# Designing a minibinder against endoribonuclease YbeY

The target is endoribonuclease YbeY from the Patescibacteria group.

Target sequence: MKHEILVYNKTPQKTPKKFIENVILRALDFIKLKQPVELAVLVVSKEEIKRLNKIWRKKNEIPDELSFGLNSRSPAIGAGLARFNKNMLSLGEIVINAGKISDRNYLRAILIHSLLHLLGYDHEKSAAKARKMEQLETKILKHVA

Starting binder sequence: DDDDDDADDLDAALARGDVFFFLRVRKFFYPVLARRNDDGTITLSIWPYALGSSGGDPDADAPRRRFRSAAEMLAFLDRLRARLRRLARREDR

A model of the two together, with the target as the first chain:
């Protein structure tokens, strides 16, 4: 099964694109999805991710990551490129704070966390769901490390 | 068909709250926010600059447009995406 991970650097900093791609591909291999997926990882400045967080979550904090996608099928992504490929499901976008990409162990953790959010795991709805997501995160981290 | 499914998905998402997404045109990602108003119409806010762009004022108010339905909004986004694709081709030259 061939997933498509598109990594875009929107900053003047260097970005470990192959590392990011490989972490996500290995996590997806562990999860064993029923169809190939596409997603984009956008590395942006701390100022840009803060602005996105204010728009989306109405918070003034500078987050490490934001995930933008479907809790099954986001209509917003349906206007994008993935809607032209019936065999590939677009999950959406992971946005990463460029200030958080130098620690590879930390970057691995935020990538896996963001991926699970795109896949519909939701830690905010209940304590039981939060524990299930955390357990899965731990298993995936061990697999991709 | 596919267009009806997209509008139904948007309606379901708007029932859960505001919907944030990127309008993606080639490598360009434009922030977009959709909100259902009390009267059932939809307000769409589009920030005029793609992520990582050096142009414009990132703090400027987003232009807003109002639609009677999810389907009307999606049709507008298709037209906007086509317009932006033409502009992106000129920049690649």
């Amino acid at each position: 099964m061939k997933h498509e991970i598109l990594v875009y650097n929107k900053t003047p900093q260097k970005t470990p694109k192959k590392f990011i791609e490989n972490v996500i591909l290995r996590a997806l291999d562990f999860i064993k999805l029923k169809q190939p997926v596409e997603l984009a990882v956008l590395v942006v400045s701390k100022e840009e991710i803060k602005r996105l967080n204010k728009i989306w979550r109405k918070k003034n904090e500078i987050p490490d990551e934001l995930s933008f996608g479907l809790n099954s099928r986001s209509p917003a992504i349906g206007a994008g490129l993935a809607r032209f490929n019936k065999n590939m499901l677009s999950l959406g976008e992971i946005v990463i704070n460029a200030g958080k990409i130098s620690d590879r162990n930390y970057l691995r953790a935020i990538l896996i966390h963001s991926l699970l959010h795109l896949l519909g795991y939701d830690h905010e709805k209940s304590a039981a769901k939060a524990r299930k997501m955390e357990q899965l995160e731990t298993k995936i981290l061990k697999h991709v490390a | 068909d596919d267009d009806d499914d997209d509008a139904d998905d948007l309606d379901a998402a708007l029932a859960r709250g505001d919907v944030f997404f990127f309008l993606r045109v080639r490598k360009f990602f434009y922030p977009v926010l959709a909100r259902r108003n009390d009267d059932g119409t939809i307000t769409l806010s589009i920030w005029p600059y793609a992520l990582g762009s050096s142009g414009g004022d990132p703090d400027a108010d987003a232009p807003r447009r109002r639609f009677r339905s999810a389907a009307e909004m999606l049709a507008f986004l298709d037209r906007l995406r086509a317009r932006l694709r033409r502009l992106a081709r000129r920049e690649d030259r």

All structures and binding changes described here are computational predictions, not experimental observations.

## F to M at positions 21 and 22, R to L at position 81

These binder mutations reduce predicted binding, so the parent sequence, meaning the best design so far, is retained. Binder F22, on the first strand, lies against target L42, L52, F68, E93 and V95. M22 loses L42 and V95, suggesting that a flexible chain fills this largely hydrophobic site less well than a ring. Binder M21 trades target A76 for L81, the helical binder L81 makes no lasting contact, and the pose shifts.

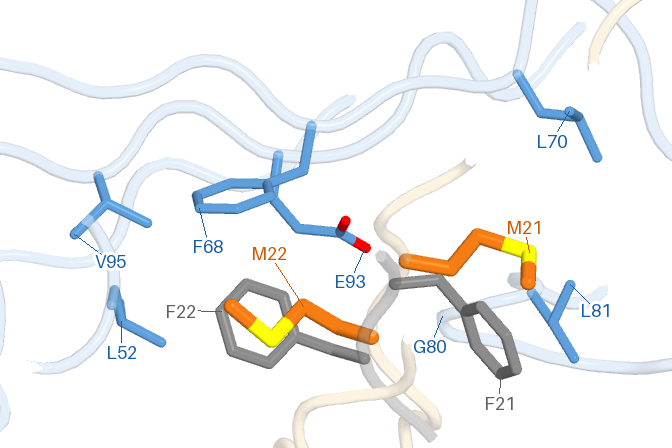
F to M at positions 21 and 22 near target L52, F68, L81 and V95, with old side chains gray, new ones orange and target residues blue. Only one of the repeated predictions is pictured each time, with dashes for its possible hydrogen bonds; the discussion ignores those that don't recur across predictions.

## F to H at position 20, W to Q at position 47, L to T at position 51

With these changes, predicted binding declines and the parent sequence stands. Binder F20 covers target L52, I55, W56 and F68, whereas H20 keeps only W56, adding a hydrogen bond to its backbone. That bond may be poor compensation for the lost hydrophobic burial. Binder Q47 still meets target I55, while T51, in a binder loop, moves from target L52 to E48.

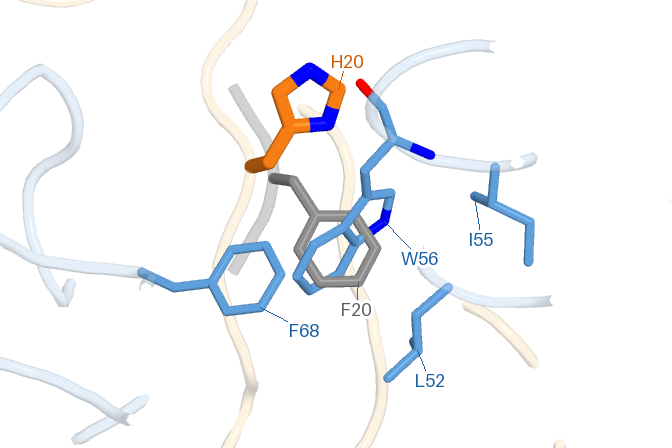
F to H at position 20 beside target L52, I55, W56 and F68.

## F to M at position 29, G to I at position 52, P to W at position 58

In this candidate, the binder's predicted hold is much weaker, and the mutations are dropped. Binder F29, on the second strand, spans target Y8, A40, L42 and E93, but M29 reaches only Y8 and L42. Binder I52 loses glycine's backbone hydrogen bond to target E48, and the pose shifts. Binder W58 adds target I55 to its contact with R51, apparently too little to offset these losses.

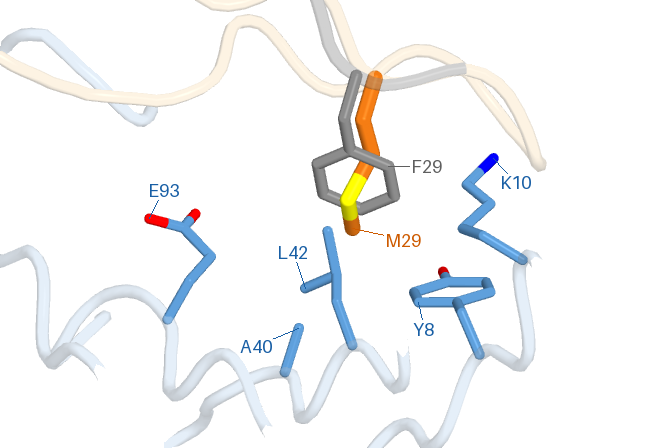
F to M at position 29 beside target Y8, A40, L42 and E93.

## D to N at position 6, D to E at position 18, F to W at position 22

Incorporating these mutations is expected to reduce affinity sharply, so none is kept. Neutral N6, in the binder's first helix, gives up a salt bridge to target R83, although E18 gains one to target K58. Binder W22 hydrogen-bonds to target E93 but loses V95, while binder F29 loses target A40 and E93. The larger ring may disturb its neighbour's fit.

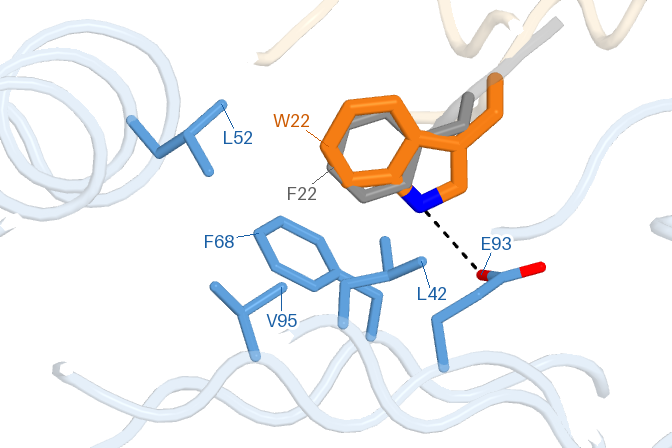
F to W at position 22 among target L42, L52, F68, E93 and V95.

## D to L at position 9, F to G at position 29, P to I at position 31

What this set does is greatly reduce predicted binding, and it is discarded. Binder G29 has no side chain to replace the phenyl ring's contacts, a likely source of the loss. Binder I31 only grazes target L52, against which proline sat, and position 9 makes no stable contact in either form. The pose shifts, and binder F22 also loses target L52.

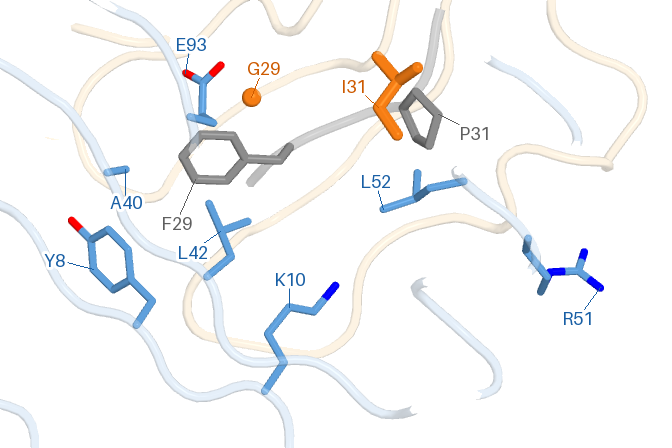
F to G at position 29 and P to I at position 31 near target Y8, A40, L42 and L52.

## R to W at position 24, F to S at position 29, L to R at position 51

The predicted outcome is a steep decline, with no reliable binding arrangement, and the parent sequence remains. In the parent, binder R24 forms a salt bridge with target E38 and a hydrogen bond with Y8. Tryptophan cannot supply that charge, serine is too small to replace F29, and R51 puts a charge where leucine met target L52. Any of these could contribute.

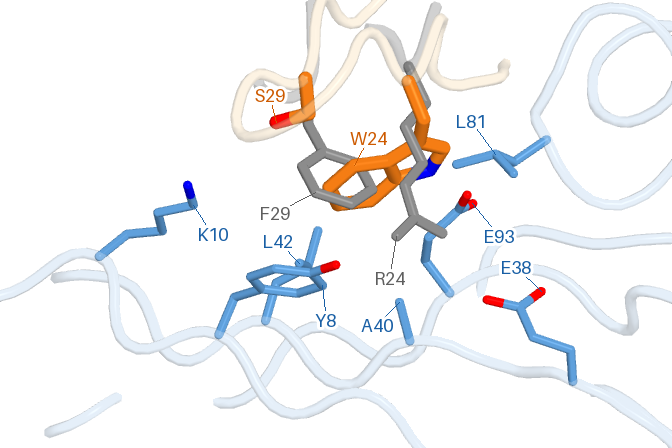
R to W at position 24 and F to S at position 29, laid onto the parent's pose near target Y8, E38, A40 and L42.

## R to D at position 35, W to I at position 47, P to S at position 58

This candidate's predicted hold is weaker, and it is set aside. Binder D35 removes a positive charge near target K58, which should help, but forms no lasting contact. Binder I47, on the third strand, only brushes target I55, where tryptophan packed, and S58 loses proline's contact with target R51. The lost packing may outweigh the relief from repulsion.

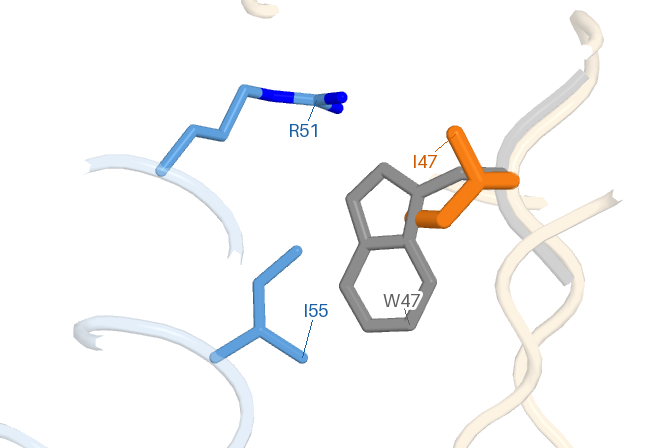
W to I at position 47 beside target R51 and I55.

## K to E at position 27, W to H at position 47, Y to P at position 49

Incorporating these mutations is predicted to boost affinity, and the candidate becomes the parent sequence. Binder E27 preserves the packing on target Y8 and the backbone hydrogen bond to K10, a lysine that may prefer an acidic neighbour. Binder H47 retains target I55, and P49 lightly touches target E48 and R51.

The pose shifts, and the binder's loop finds new partners. Its P48 gains a backbone hydrogen bond to target R51, while its L51 leaves target L52 for E47 and takes over from G52 in backbone bonding to target E48. Proline may stiffen the loop favorably, though no mutation is tested alone.

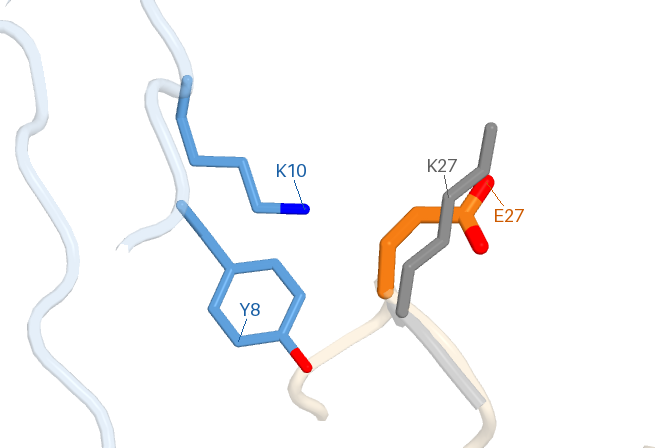
K to E at position 27 beside target Y8 and K10.

## V to I at position 19, A to M at position 50, L to N at position 51

These mutations leave predicted binding essentially as it was, and they are not carried forward. Binder I19 gains target R73 and I77, and M50 reaches target L42, V44, E48 and L52. Binder N51 keeps the backbone bond to target E48 but exchanges E47 and R51 for K10. Losses at binder F21 and R81 may cancel the added packing.

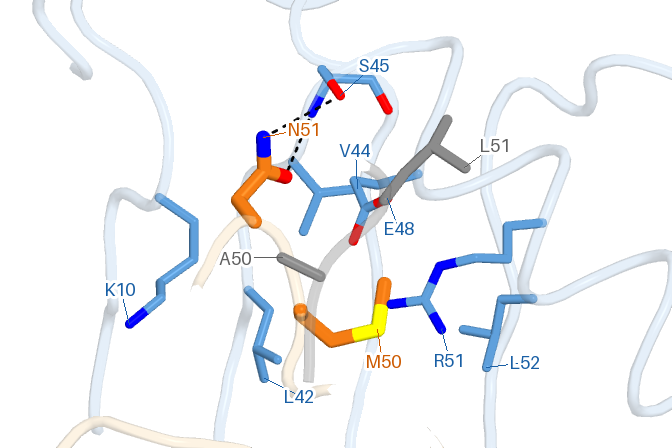
A to M at position 50 and L to N at position 51 near target K10, L42, E48 and L52, with the old binder laid onto the new pose.

## F to Y at position 20, F to W at position 22, D to V at position 59

Predicted binding falls markedly, no dependable pose emerges, and the parent sequence is kept. Binder F20 and F22 both lie against target F68, so adding a hydroxyl to one and enlarging the other may crowd this shared hydrophobic surface. Binder D59, in a loop, had only slight contact with target I55.

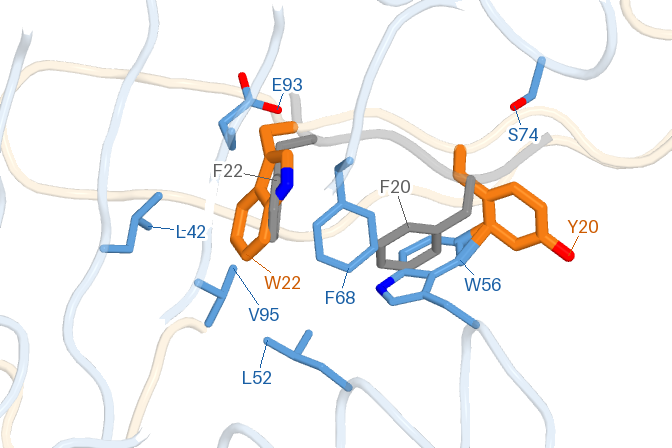
F to Y at position 20 and F to W at position 22 near target L52, W56, F68 and V95.

## F to A at position 20, F to W at position 29, H to W at position 47

In this candidate, the modelled hold is far weaker, so it goes no further. Binder A20 retains target W56 but cannot reach I55 or F68, probably leaving the site underfilled. Binder W29 and W47 keep their predecessors' partners, yet the pose shifts and binder R24 loses its salt bridge to target E38.

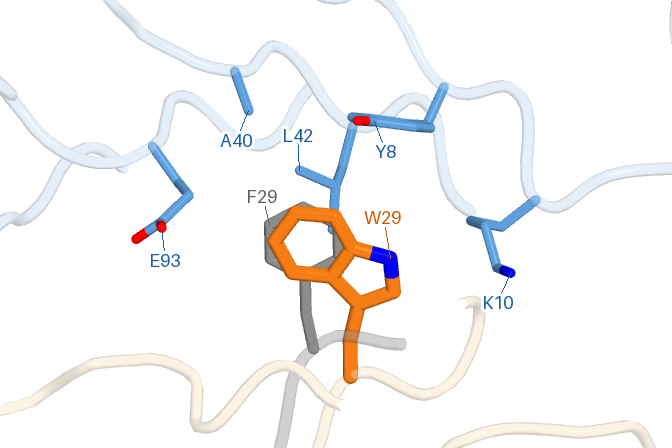
F to W at position 29 beside target Y8, A40, L42 and E93.

## D to L at position 9, A to L at position 13, G to P at position 52

Incorporating these mutations is expected to raise affinity, and all three enter the parent sequence. Binder L13, in the first helix, packs against target L70, where alanine made no stable contact. This hydrophobic pairing plausibly helps, even as binder L10 and F21 lose target I77. Binder L9 only skims target S74, and P52 has no steady partner, so contacts reveal little about their roles.

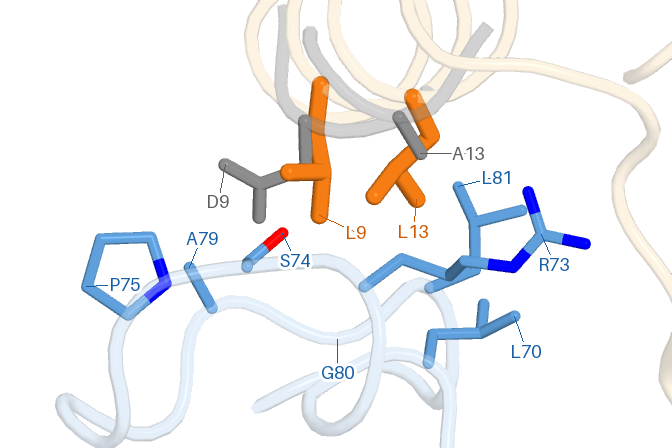
D to L at position 9 and A to L at position 13 near target L70, R73 and S74.

## F to Y at position 20, R to F at position 24, F to W at position 29

This combination greatly reduces predicted binding and yields no trustworthy pose, leaving the parent sequence in place. There, binder R24 forms salt bridges with target E38 and E93 and hydrogen-bonds to the G92 backbone, none of which a phenyl ring can do. Binder Y20 and W29 may also strain sites that accommodate phenylalanine.

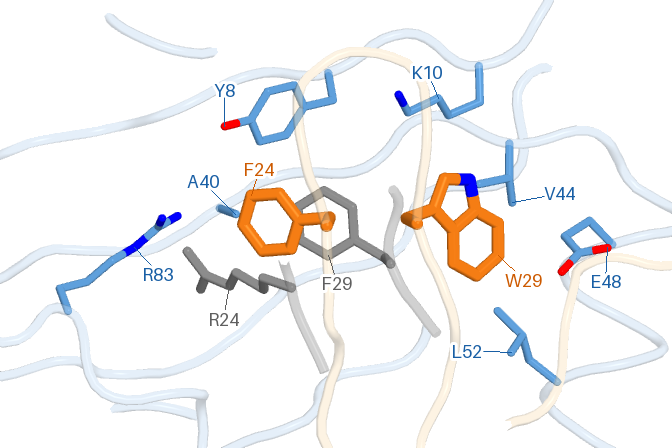
R to F at position 24 and F to W at position 29 with target Y8, K10, A40 and L52.

## V to F at position 19, F to S at position 20, D to F at position 78

These changes bring a large predicted decline and are not adopted. Binder F19 packs more fully on target L70, but small, polar S20 loses target I55 and F68. In the binder's second helix, F78 exchanges a salt bridge with target R83 for contact with L81. The new rings apparently cannot make up for the lost interactions.

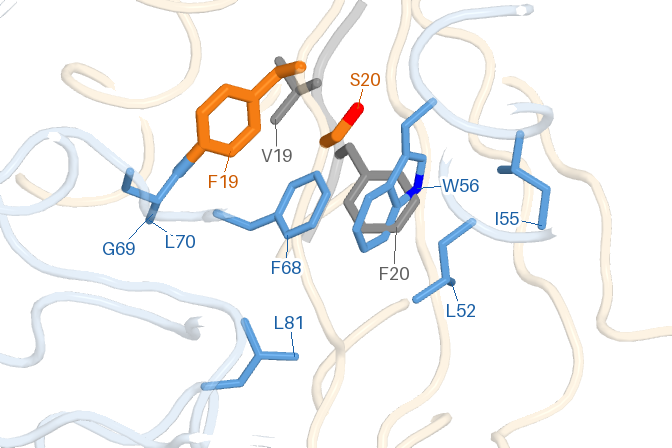
V to F at position 19 and F to S at position 20 near target I55, W56, F68 and L70.

## F to W at position 28, P to K at position 49, D to E at position 59

This candidate's computed hold is much weaker, and the parent sequence is retained. Binder D59 packs on target R51 and I55 and forms a salt bridge with R51, whereas the longer E59 pairs with target K58 instead. Binder K49 loses proline's light contacts and may loosen the loop, while W28, like phenylalanine, hardly meets target K10. The pose shifts, separating binder R24 from target G92 and E93.

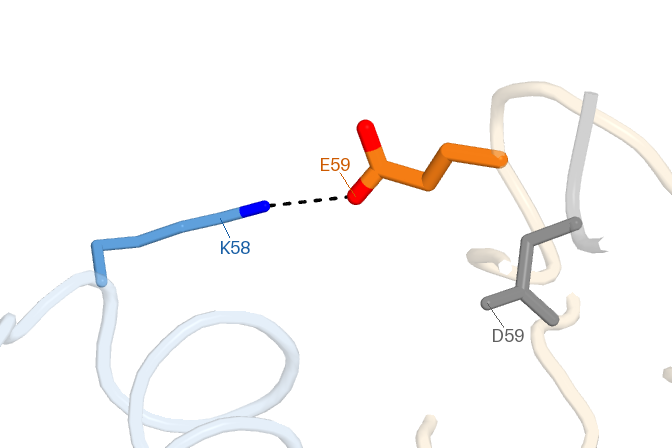
D to E at position 59 beside target K58, with the old binder laid onto the new pose.

## P to S at position 31, R to E at position 35, L to I at position 51

Incorporating these mutations is predicted to cut affinity substantially, so they are dropped. Binder S31 only grazes target L52 and I55, and I51 loses both the packing on target E47 and R51 and the backbone bond to E48. Isoleucine's branching near the backbone may fit this loop poorly. New salt bridges from binder D18 and E35 to target K58 do not rescue the candidate.

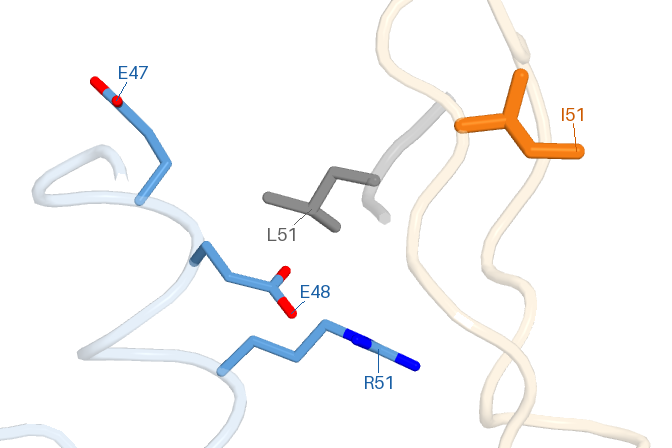
L to I at position 51 beside target E47, E48 and R51.

## The final design and what the target favors

The best design overall carries L9, L13, E27, H47, P49 and P52. It is predicted to bind better than the starting sequence, through a confidently modelled interface.

Final binder sequence: DDDDDDADLLDALLARGDVFFFLRVREFFYPVLARRNDDGTITLSIHPPALPSSGGDPDADAPRRRFRSAAEMLAFLDRLRARLRRLARREDR

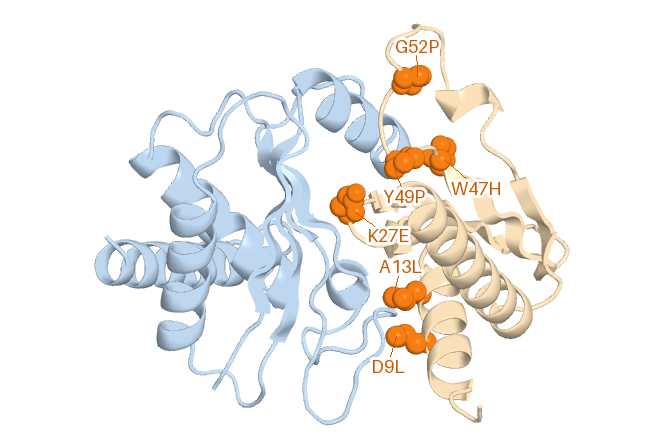
The final complex, with the target pale blue, the binder pale orange and side chains that differ from the start as orange spheres.

Because mutations are always tested in groups, preferences at single positions remain inferences. The predictions favor phenylalanine at three binder positions: 20 against target I55, W56 and F68; 22 against L42, L52, F68, E93 and V95; and 29 against Y8, A40, L42 and E93. Every candidate replacing one of these fares worse, whether the substitute is smaller, larger or more polar.

Around this core, the predictions favor charges that complement the target: binder R24 facing E38 and E93, D59 facing R51, and D6 and D78 facing R83. They also favor binder L13 on target L70, P31 on L52, H47 on I55 and E27 beside Y8 and K10, together with a proline-rich loop whose backbone bonds to target E48 and R51.

The changes to avoid are altering the three phenylalanines, making binder position 24 aromatic, and giving up established contacts for a salt bridge to target K58, which never accompanies a predicted gain.